The target was the DUF5753 domain-containing protein from Actinomadura madurae.

Target sequence: MHGLLQTEPYSRAVITAGRLLPGPEDIERRIAARKIRQALLDRTDAPRLHVIFDEAVLHRPIGGEEVMRGQLDALAGAPKTHPSVTIQVLPYTAKEHAGLDGRFTILSYPDPADPDIAYVEGTMGDVYLESAEAIAKHRYRFERIEAAALSPEDSAHLIAEAARSSP

Starting minibinder, 66 residues: QSLKLNYNIELKVVESAGSDDPEFEDRVLKHVVAAFERAVAEAGGDPELIRRAAERYGVAPELLAS

This is the structural model for those sequences.
Amino acid sequence: MHGLLQTEPYSRAVITAGRLLPGPEDIERRIAARKIRQALLDRTDAPRLHVIFDEAVLHRPIGGEEVMRGQLDALAGAPKTHPSVTIQVLPYTAKEHAGLDGRFTILSYPDPADPDIAYVEGTMGDVYLESAEAIAKHRYRFERIEAAALSPEDSAHLIAEAARSSP
Amino acid sequence: QSLKLNYNIELKVVESAGSDDPEFEDRVLKHVVAAFERAVAEAGGDPELIRRAAERYGVAPELLAS
């Protein structure tokens, strides 16, 4: 789940589960920093955030059923609370295989003359790509995934349905 | 003027079940801040170059709290 869209209980569960023997002060410090970054979405100059989730992300009960339900409710409501946020789901029935390629972020600047930056999650550190070829490749992948994803409206309905589903 | 319309950064994100490092997006933002700080250092105190770097990287004071 994207950090800008996480509820505090979800963030706590993720941070706790992702570290062996985390200290209480370290957990609270990370939660506080995340909340400060999330306030970016409340600004008049808020970044535009377009997130496409593989449907499988919606069914991993991080922090247990109650925590996950709260996270899914917040996710479904986020575009209404924050107009700069667009959320789509790539359904299991889609022919695109976005989940197999790992997650990435394309950062675009307001001036189109400034080149985009792609961040790709790596096991030994993040991959930071600035070449025109790498950017064009990731833009193409995003466009393919976006075209195969549900509309934002249908995605919100699917997320809300996932929140109500008991395993 | 409506300069704010020209200064919003955009994040296009694909999230997958196989990539669930909870710190990934935080590291993305930290790399943006570090790139901004390097650009500020290279500007050598020139206010116009600092302003251009801030616009390019979309950095706000809230992002420096980590």
């Amino acid at each position: 789940m994207h950090g800008l869209l996480q509820t505090e209980p979800y963030s706590r569960a993720v941070i706790t589960a992702g570290r062996l023997l985390p200290g209480p002060e370290d957990i609270e410090r990370r939660i506080a920093a995340r909340k400060i970054r999330q306030a970016l979405l409340d600004r008049t100059d808020a970044p535009r955030l377009h997130v496409i989730f593989d449907e499988a992300v919606l069914h991993r009960p991080i922090g247990g059923e109650e925590v996950m339900r709260g996270q899914l409710d917040a996710l479904a409501g986020a575009p209404k609370t924050h107009p700069s946020v667009t959320i789509q789901v790539l359904p299991y029935t889609a022919k695109e295989h976005a989940g197999l390629d790992g997650r990435f972020t394309i950062l675009s600047y307001p001036d189109p003359a400034d080149p985009d930056i792609a961040y790709v999650e790596g096991t030994m550190g993040d991959v930071y790509l600035e070449s025109a070829e790498a950017i064009a490749k990731h833009r193409y992948r995003f466009e393919r995934i976006e075209a195969a994803a549900l509309s934002p409206e249908d995605s919100a309905h699917l997320i809300a349905e996932a929140a109500r589903s008991s395993p | 003027q409506s300069l704010k319309l020209n200064y919003n950064i955009e994040l296009k994100v694909v999230e997958s079940a196989g990539s669930d490092d909870p710190e990934f997006e935080d590291r993305v933002l930290k790399h943006v801040v570090a790139a901004f700080e390097r650009a500020v250092a290279e500007a050598g105190g020139d206010p116009e170059l600092i302003r251009r770097a801030a616009e390019r990287y979309g950095v706000a004071p809230e992002l420096l709290a980590s």

All structures and binding changes here were predicted by a computer model, and none was measured.

## Trial 1: Three helix and strand positions

In E10->R + E23->D + V28->A, the binder's two glutamates had formed salt bridges with target R48 and R30, respectively, and its valine had rested on target Y119. Predicted affinity fell below that of the starting design, which remained the current lead. No reliable binding pose emerged. Placing an arginine opposite another arginine may have caused repulsion, though the two shortened side chains could also have mattered.

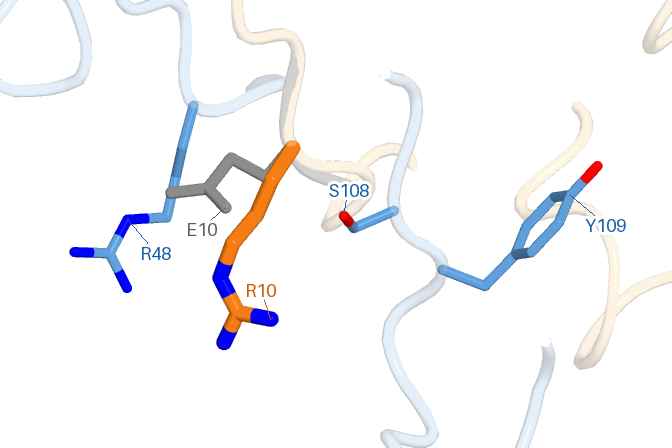
E10->R beside target R48, S108 and Y109, with the old side chain gray, the new one orange and target residues blue. Only one of the repeated predictions is pictured each time, with dashes for its possible hydrogen bonds; the text counts only contacts that most of the models share.

## Trial 2: Hydrophobic residues on the strand

K12->I + E15->L replaced a lysine lying against target F142 and a glutamate that touched target H2 and F53 and paired with R103. In summary, this was a predicted setback. The model could not place the binder confidently, possibly because leucine cannot balance the arginine's charge.

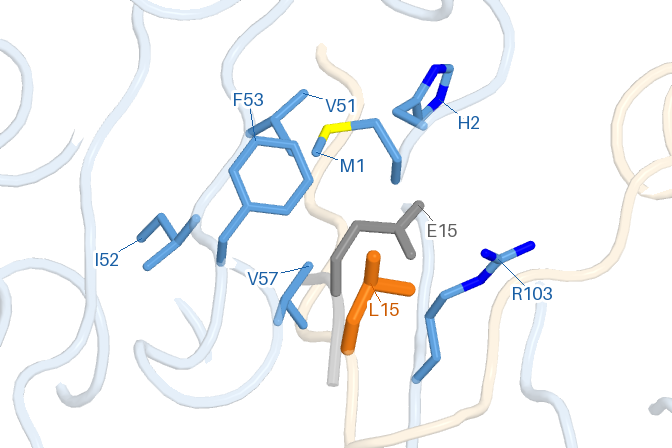
E15->L with target H2, F53 and R103.

## Trial 3: A leucine and two glutamates

Before L11->V + E23->F + E25->Q, the leucine had packed against target L49, T105 and L107, while the glutamates paired with target R30 and R103. Once mutated, the binder was expected to grip more loosely than the current lead. Its placement was uncertain. Shrinking a hydrophobic side chain while removing two charges offered several plausible causes.

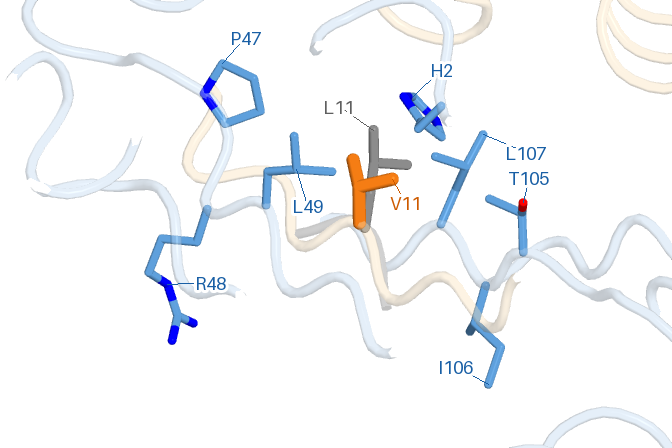
L11->V with target L49, T105 and L107.

## Trial 4: Positions 12, 14 and 27

K12->F + V14->E + R27->H changed two neighbors of target F142, plus an arginine paired with target D126. The valine had also touched target F104 and I145. According to the model, the set likely diminished binding. There was no dependable pose, but putting a carboxylate into that hydrophobic patch seemed a likely liability.

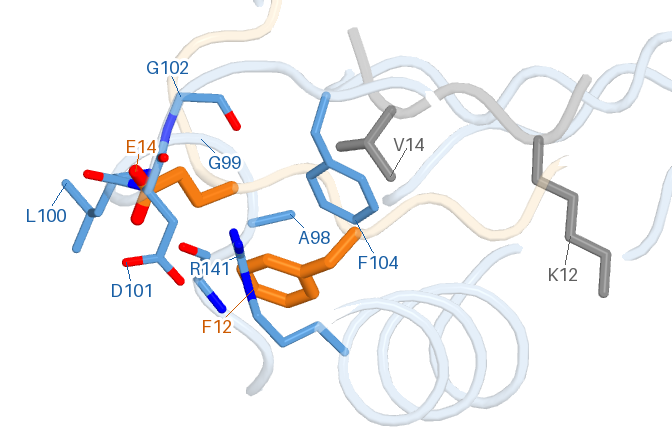
K12->F and V14->E laid onto the earlier design's pose, near target A98, F104 and R141.

## Trial 5: Neutral polar residues on the strand

E10->T + E15->Q replaced the binder's strand partners for target R48 and R103. Following these mutations, the target was predicted to be bound worse than by the current lead. No convincing complex formed in the model. Glutamine nearly preserves glutamate's shape, so charge may have mattered at position 15, although the threonine could equally have been responsible.

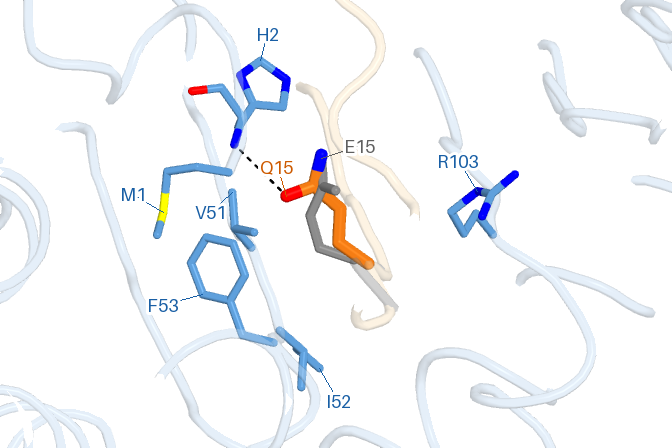
E15->Q with target H2, F53 and R103.

## Trial 6: Glycine and leucine on the strand

E10->G + E15->L revisited those glutamates, whose backbones had also hydrogen-bonded to the target, the first to S108 and the second to I52 and D54. What the pair did to the modelled binding was weaken it. The pose was unresolved. Besides the loss of both salt bridges, glycine's flexibility may have loosened the strand pairing.

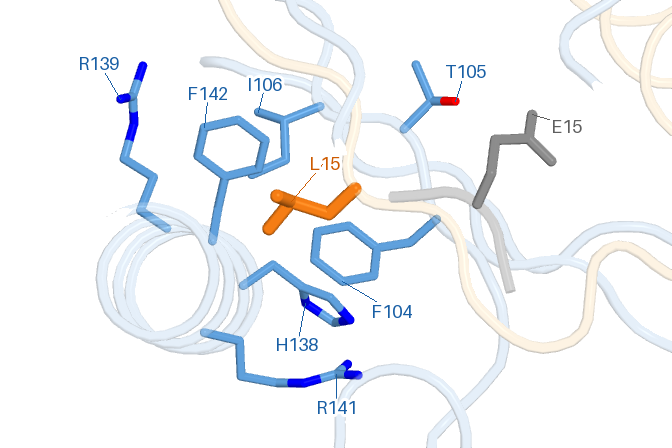
E15->L laid onto the earlier design's pose, with target F104, I106 and F142 drawn.

## Trial 7: One position in each helix

F24->N + R56->K replaced a ring nestled against target R103, Y119, V120 and E121, and an arginine paired with target D114. Computed affinity diminished versus the current lead, still the starting design. The binder had no trustworthy placement. Asparagine probably could not replace the ring's broad packing surface, though its effect was not isolated.

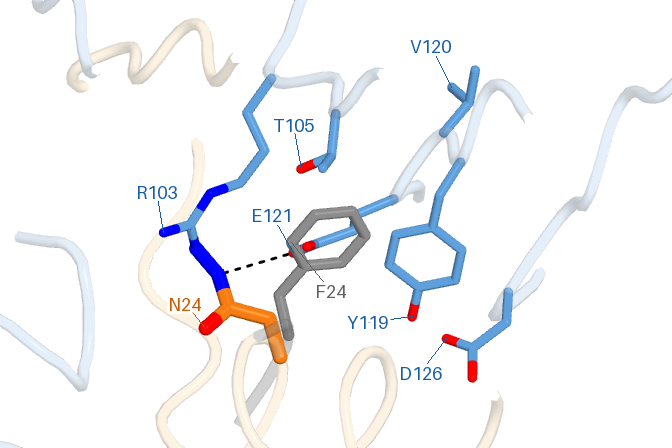
F24->N with target R103, Y119, V120 and E121.

## Trial 8: Two tyrosines in the second helix

In R56->Y + P61->Y, the arginine had formed a salt bridge with target D114, while the proline had no consistent contact. The prediction, in short, was a large improvement, and this variant became the current lead.

Binder Y56 packed against target Y109, D114, P115 and I117 and hydrogen-bonded to the P115 backbone. Binder Y61 only grazed target R37. The pose shifted, adding packing between binder E15 and target M1 and R103. The broader contact at position 56 may have helped, as may removing a proline from a helix, but neither mutation was tested alone.

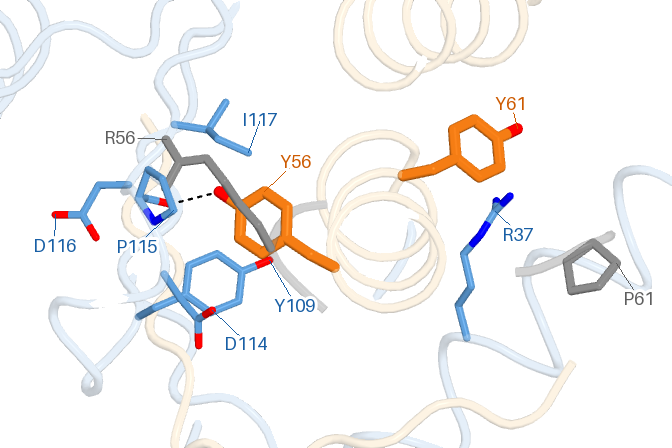
R56->Y and P61->Y, with the old binder laid onto the new pose, near target R37, Y109, D114, P115 and I117.

## Trial 9: Two alanines

A17->S + A60->E changed two light contacts, the first with target A56, V57 and R60, the second with target L107, Y109 and I117. With both made, the binder was predicted to grip far more loosely than the current lead. Binder S17 touched target A56, binder E60 found no lasting partner, and the pose moved, separating binder D20 from target Y10. The largely hydrophobic patch beside position 60 may have tolerated a larger, charged residue poorly.

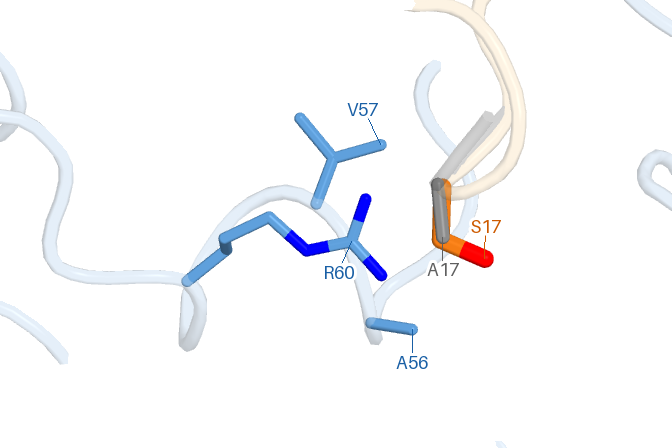
A17->S with target A56, V57 and R60.

## Trial 10: Shorter side chains at 15 and 23

Before E15->T + E23->D, binder E15 had contacted target M1, H2 and F53 and paired with R103, while binder E23 now paired with target R19. From what the model said, the mutations likely diminished binding greatly. No pose was well supported. Threonine lacks glutamate's reach and charge, a plausible cause given the earlier losses involving position 15.

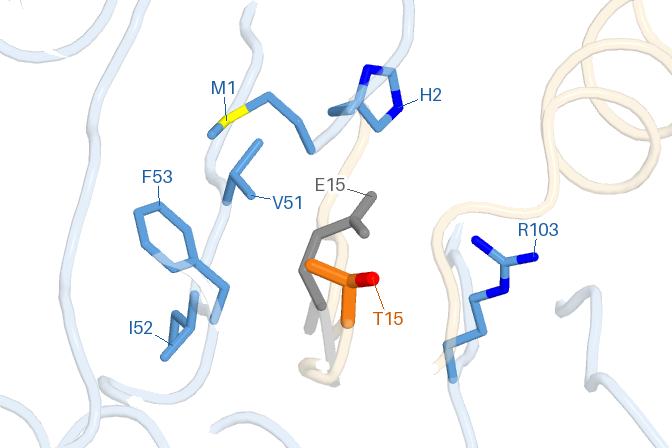
E15->T with target M1, H2, F53 and R103.

## Trial 11: Positions 11, 23 and 61

L11->I + E23->Y + Y61->E altered, in order, packing against target L49 and L107, a salt bridge to target R19 and a glancing contact with target R37. What this did, basically, was sharply reduce predicted binding. The complex could not be modelled with confidence. Isoleucine branches closer to the backbone than leucine and may have fitted poorly, though the lost salt bridge was another candidate.

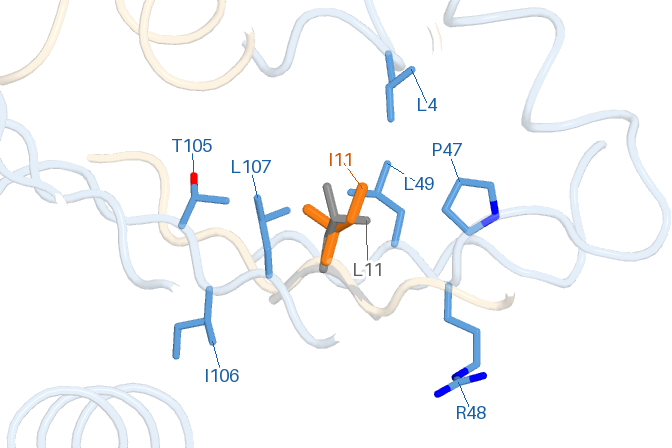
L11->I with target L49, T105 and L107.

## Trial 12: Positions 10, 56 and 65

E10->N + Y56->R + A65->D replaced the partner of target R48, the ring against target Y109, D114, P115 and I117, and an alanine brushing target R37 and R103. Afterward, the target was expected to be bound far worse than by the current lead. No clear pose remained. Losing the tyrosine's packing may have contributed, but two other mutations accompanied the reversal.

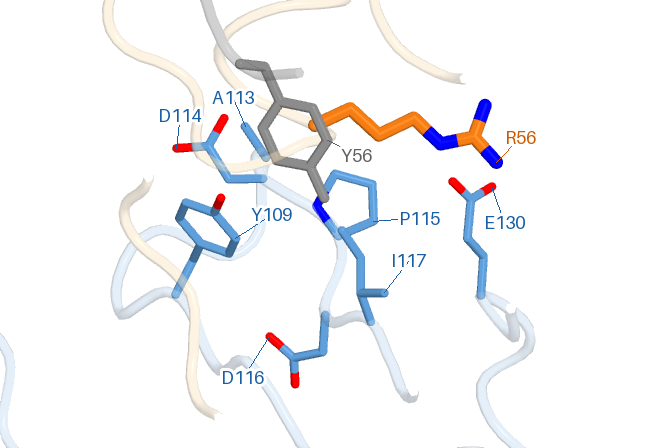
Y56->R laid onto the earlier design's pose, near target Y109, D114, P115 and I117.

## Trial 13: Late in the second helix

In E62->L + L64->M, the glutamate had paired with target R37, and the leucine had sat against target T105, L107 and I117. Predicted affinity dropped relative to the current lead. Binder L62 touched target R37 without a salt bridge, and binder M64 kept target L107 and I117 but lost T105. These losses apparently outweighed gains elsewhere, including a salt bridge from binder R52 to target D114.

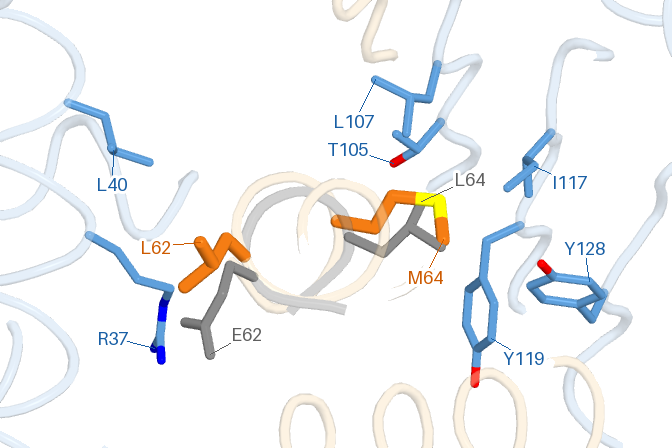
L64->M and E62->L with target R37, T105, L107 and I117.

## Trial 14: Two leucines

L3->V + L11->F changed a loop residue touching target L40 and the strand residue against target L49 and L107. Overall, it was a large computed setback. The model found no credible arrangement. Phenylalanine may have been the wrong shape for a site suited to leucine, although the smaller loop residue could have contributed.

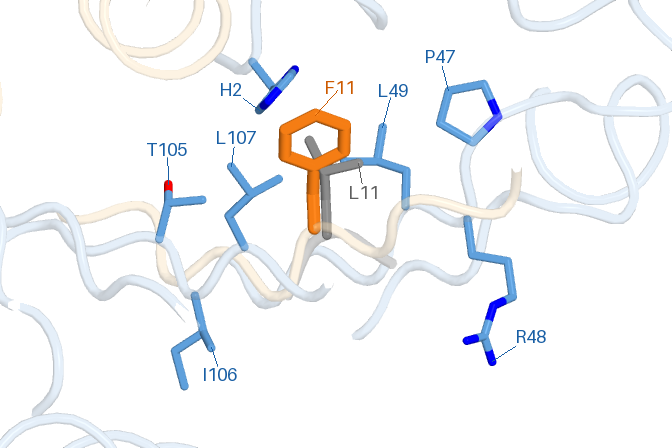
L11->F with target L49, T105 and L107.

## Trial 15: Positions 13 and 27

Before V13->D + R27->K, the valine had packed against target H2, V51 and T105, and the arginine had bridged target E121 and D126. Once both were changed, the modelled grip was far looser than the current lead's.

In a shifted pose, binder D13 kept its backbone hydrogen bonds and gained a salt bridge to target R103, but lost target T105. Binder K27 touched target Y119 and paired only with D126. The new salt bridge may not have repaid the cost of stripping water from aspartate and losing the other ion pair.

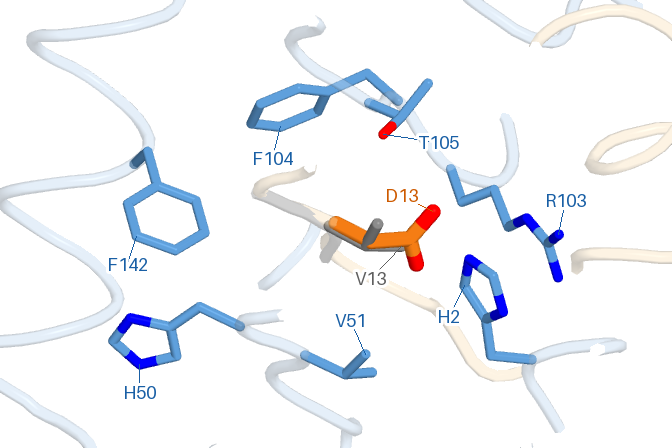
V13->D with target H2, V51, R103 and T105.

## Trial 16: The C-terminal end

E62->K + L63->R + S66->N changed the partner of target R37, a leucine on target L107, and a serine that touched target L4 and made backbone hydrogen bonds to G3 and R103. The model indicated that binding likely fell steeply. It gave no reliable contacts to inspect. Lysine may have repelled target R37, while arginine seemed ill-suited to a hydrophobic contact.

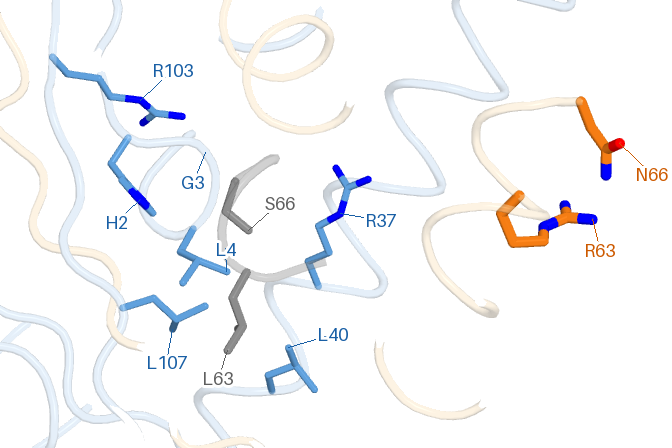
S66->N and L63->R laid onto the earlier design's pose, near target G3, L4, R103 and L107.

## Trial 17: Three leucines

L3->A + L11->I + L64->I replaced one leucine on target L40 and two that shared target L107, among other neighbors. The net effect was a large reduction in predicted binding. The binder's position was again uncertain. All three residues stayed hydrophobic, suggesting that size and branching mattered too.

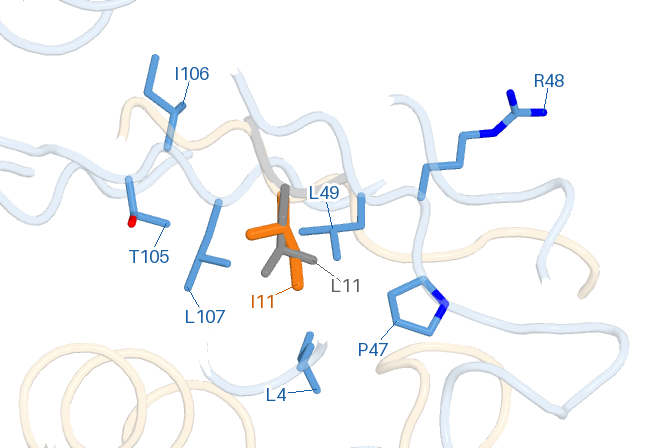
L11->I with target P47, L49 and L107.

## Trial 18: Positions 16, 18 and 56

In S16->T + G18->D + Y56->K, the serine had hydrogen-bonded to target G102, the glycine had skimmed it, and the tyrosine had covered the patch around target P115. Following these mutations, the target was predicted to be bound about as well as by the current lead, which was kept.

Binder T16 retained packing but lost the hydrogen bond, binder D18 paired with target R60, and binder K56 packed against target Y109 and made a backbone hydrogen bond to it. Gains may have offset losses, and tyrosine at position 56 appeared dispensable in this combination.

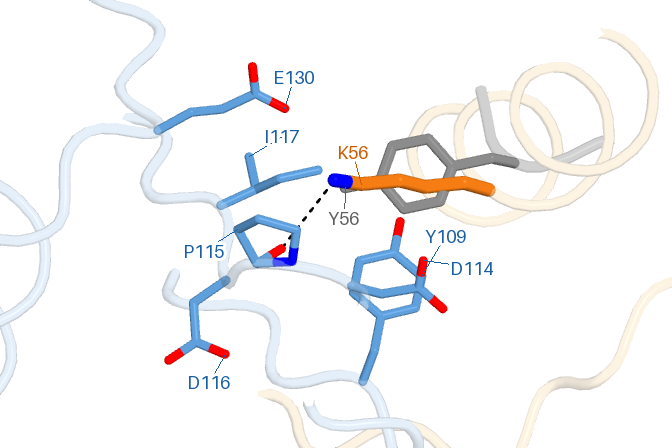
Y56->K with target Y109, D114, P115 and I117.

## Trial 19: Three loop positions

Before I9->A + S16->N + D21->S, the isoleucine had touched target Y109 and paired backbones with R48, the serine had hydrogen-bonded to target G102, and the aspartate had no stable partner. Predicted affinity improved over the current lead, and all three mutations were carried forward.

Binder A9 and N16 kept their predecessors' contacts, while binder S21 just reached target V14. Binder Y7 gained packing against target L40 and R43, and binder N8 gained a backbone hydrogen bond to target D45. Those two residues made the same gains in the neutral trial 18, so the contacts did not clearly explain the improvement.

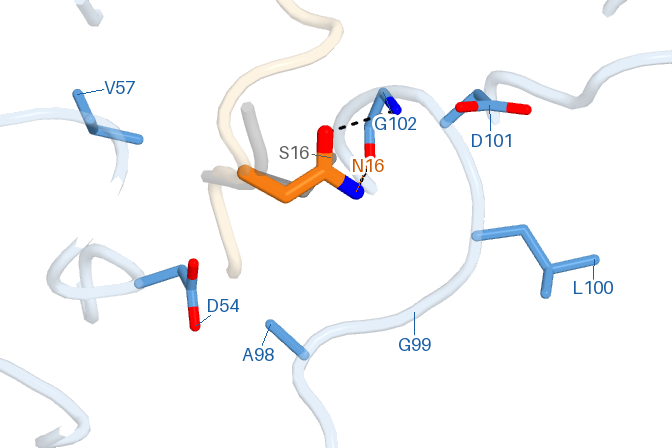
S16->N with target G99, D101 and G102.

## The final design and what the target favored

The best design came from trial 19. It carried I9->A + S16->N + D21->S + R56->Y + P61->Y and was predicted to bind far better than the start.

Final sequence: QSLKLNYNAELKVVENAGSDSPEFEDRVLKHVVAAFERAVAEAGGDPELIRRAAEYYGVAYELLAS

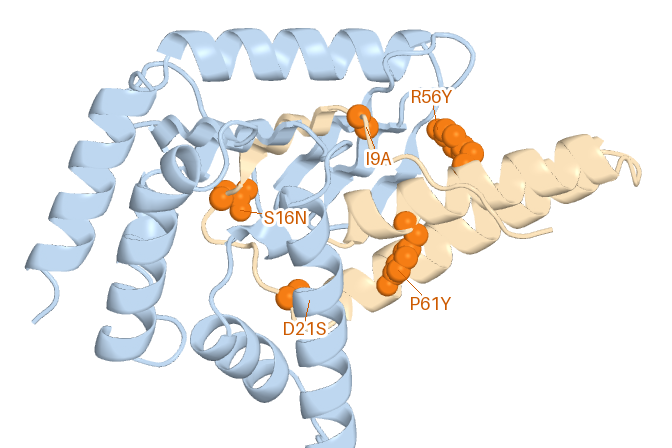
The whole final complex, with the target pale blue, the binder pale orange and side chains that differ from the start as orange spheres.

Every trial combined mutations, so preferences at single positions remained inferences. The predictions favored a binder strand, residues 10 to 15, hydrogen-bonded between target segments 48 to 54 and 104 to 108. Along it, they favored leucine at 11 against target L49 and L107, compact hydrophobic residues at 13 and 14, and glutamate at 15 reaching target R103.

In the binder's helices, the favored design had an aromatic ring at 24, arginine at 27 for target E121 and D126, glutamate at 62 for target R37, and leucines at 63 and 64 against target L107. Tyrosines at 56 and 61 together brought the large predicted gain, while loop positions 9, 16 and 21 left room for variation.

The predictions argued against putting charges on hydrophobic patches, removing the strand's glutamates, or reshaping its leucine and those of the second helix, even with other hydrophobic residues.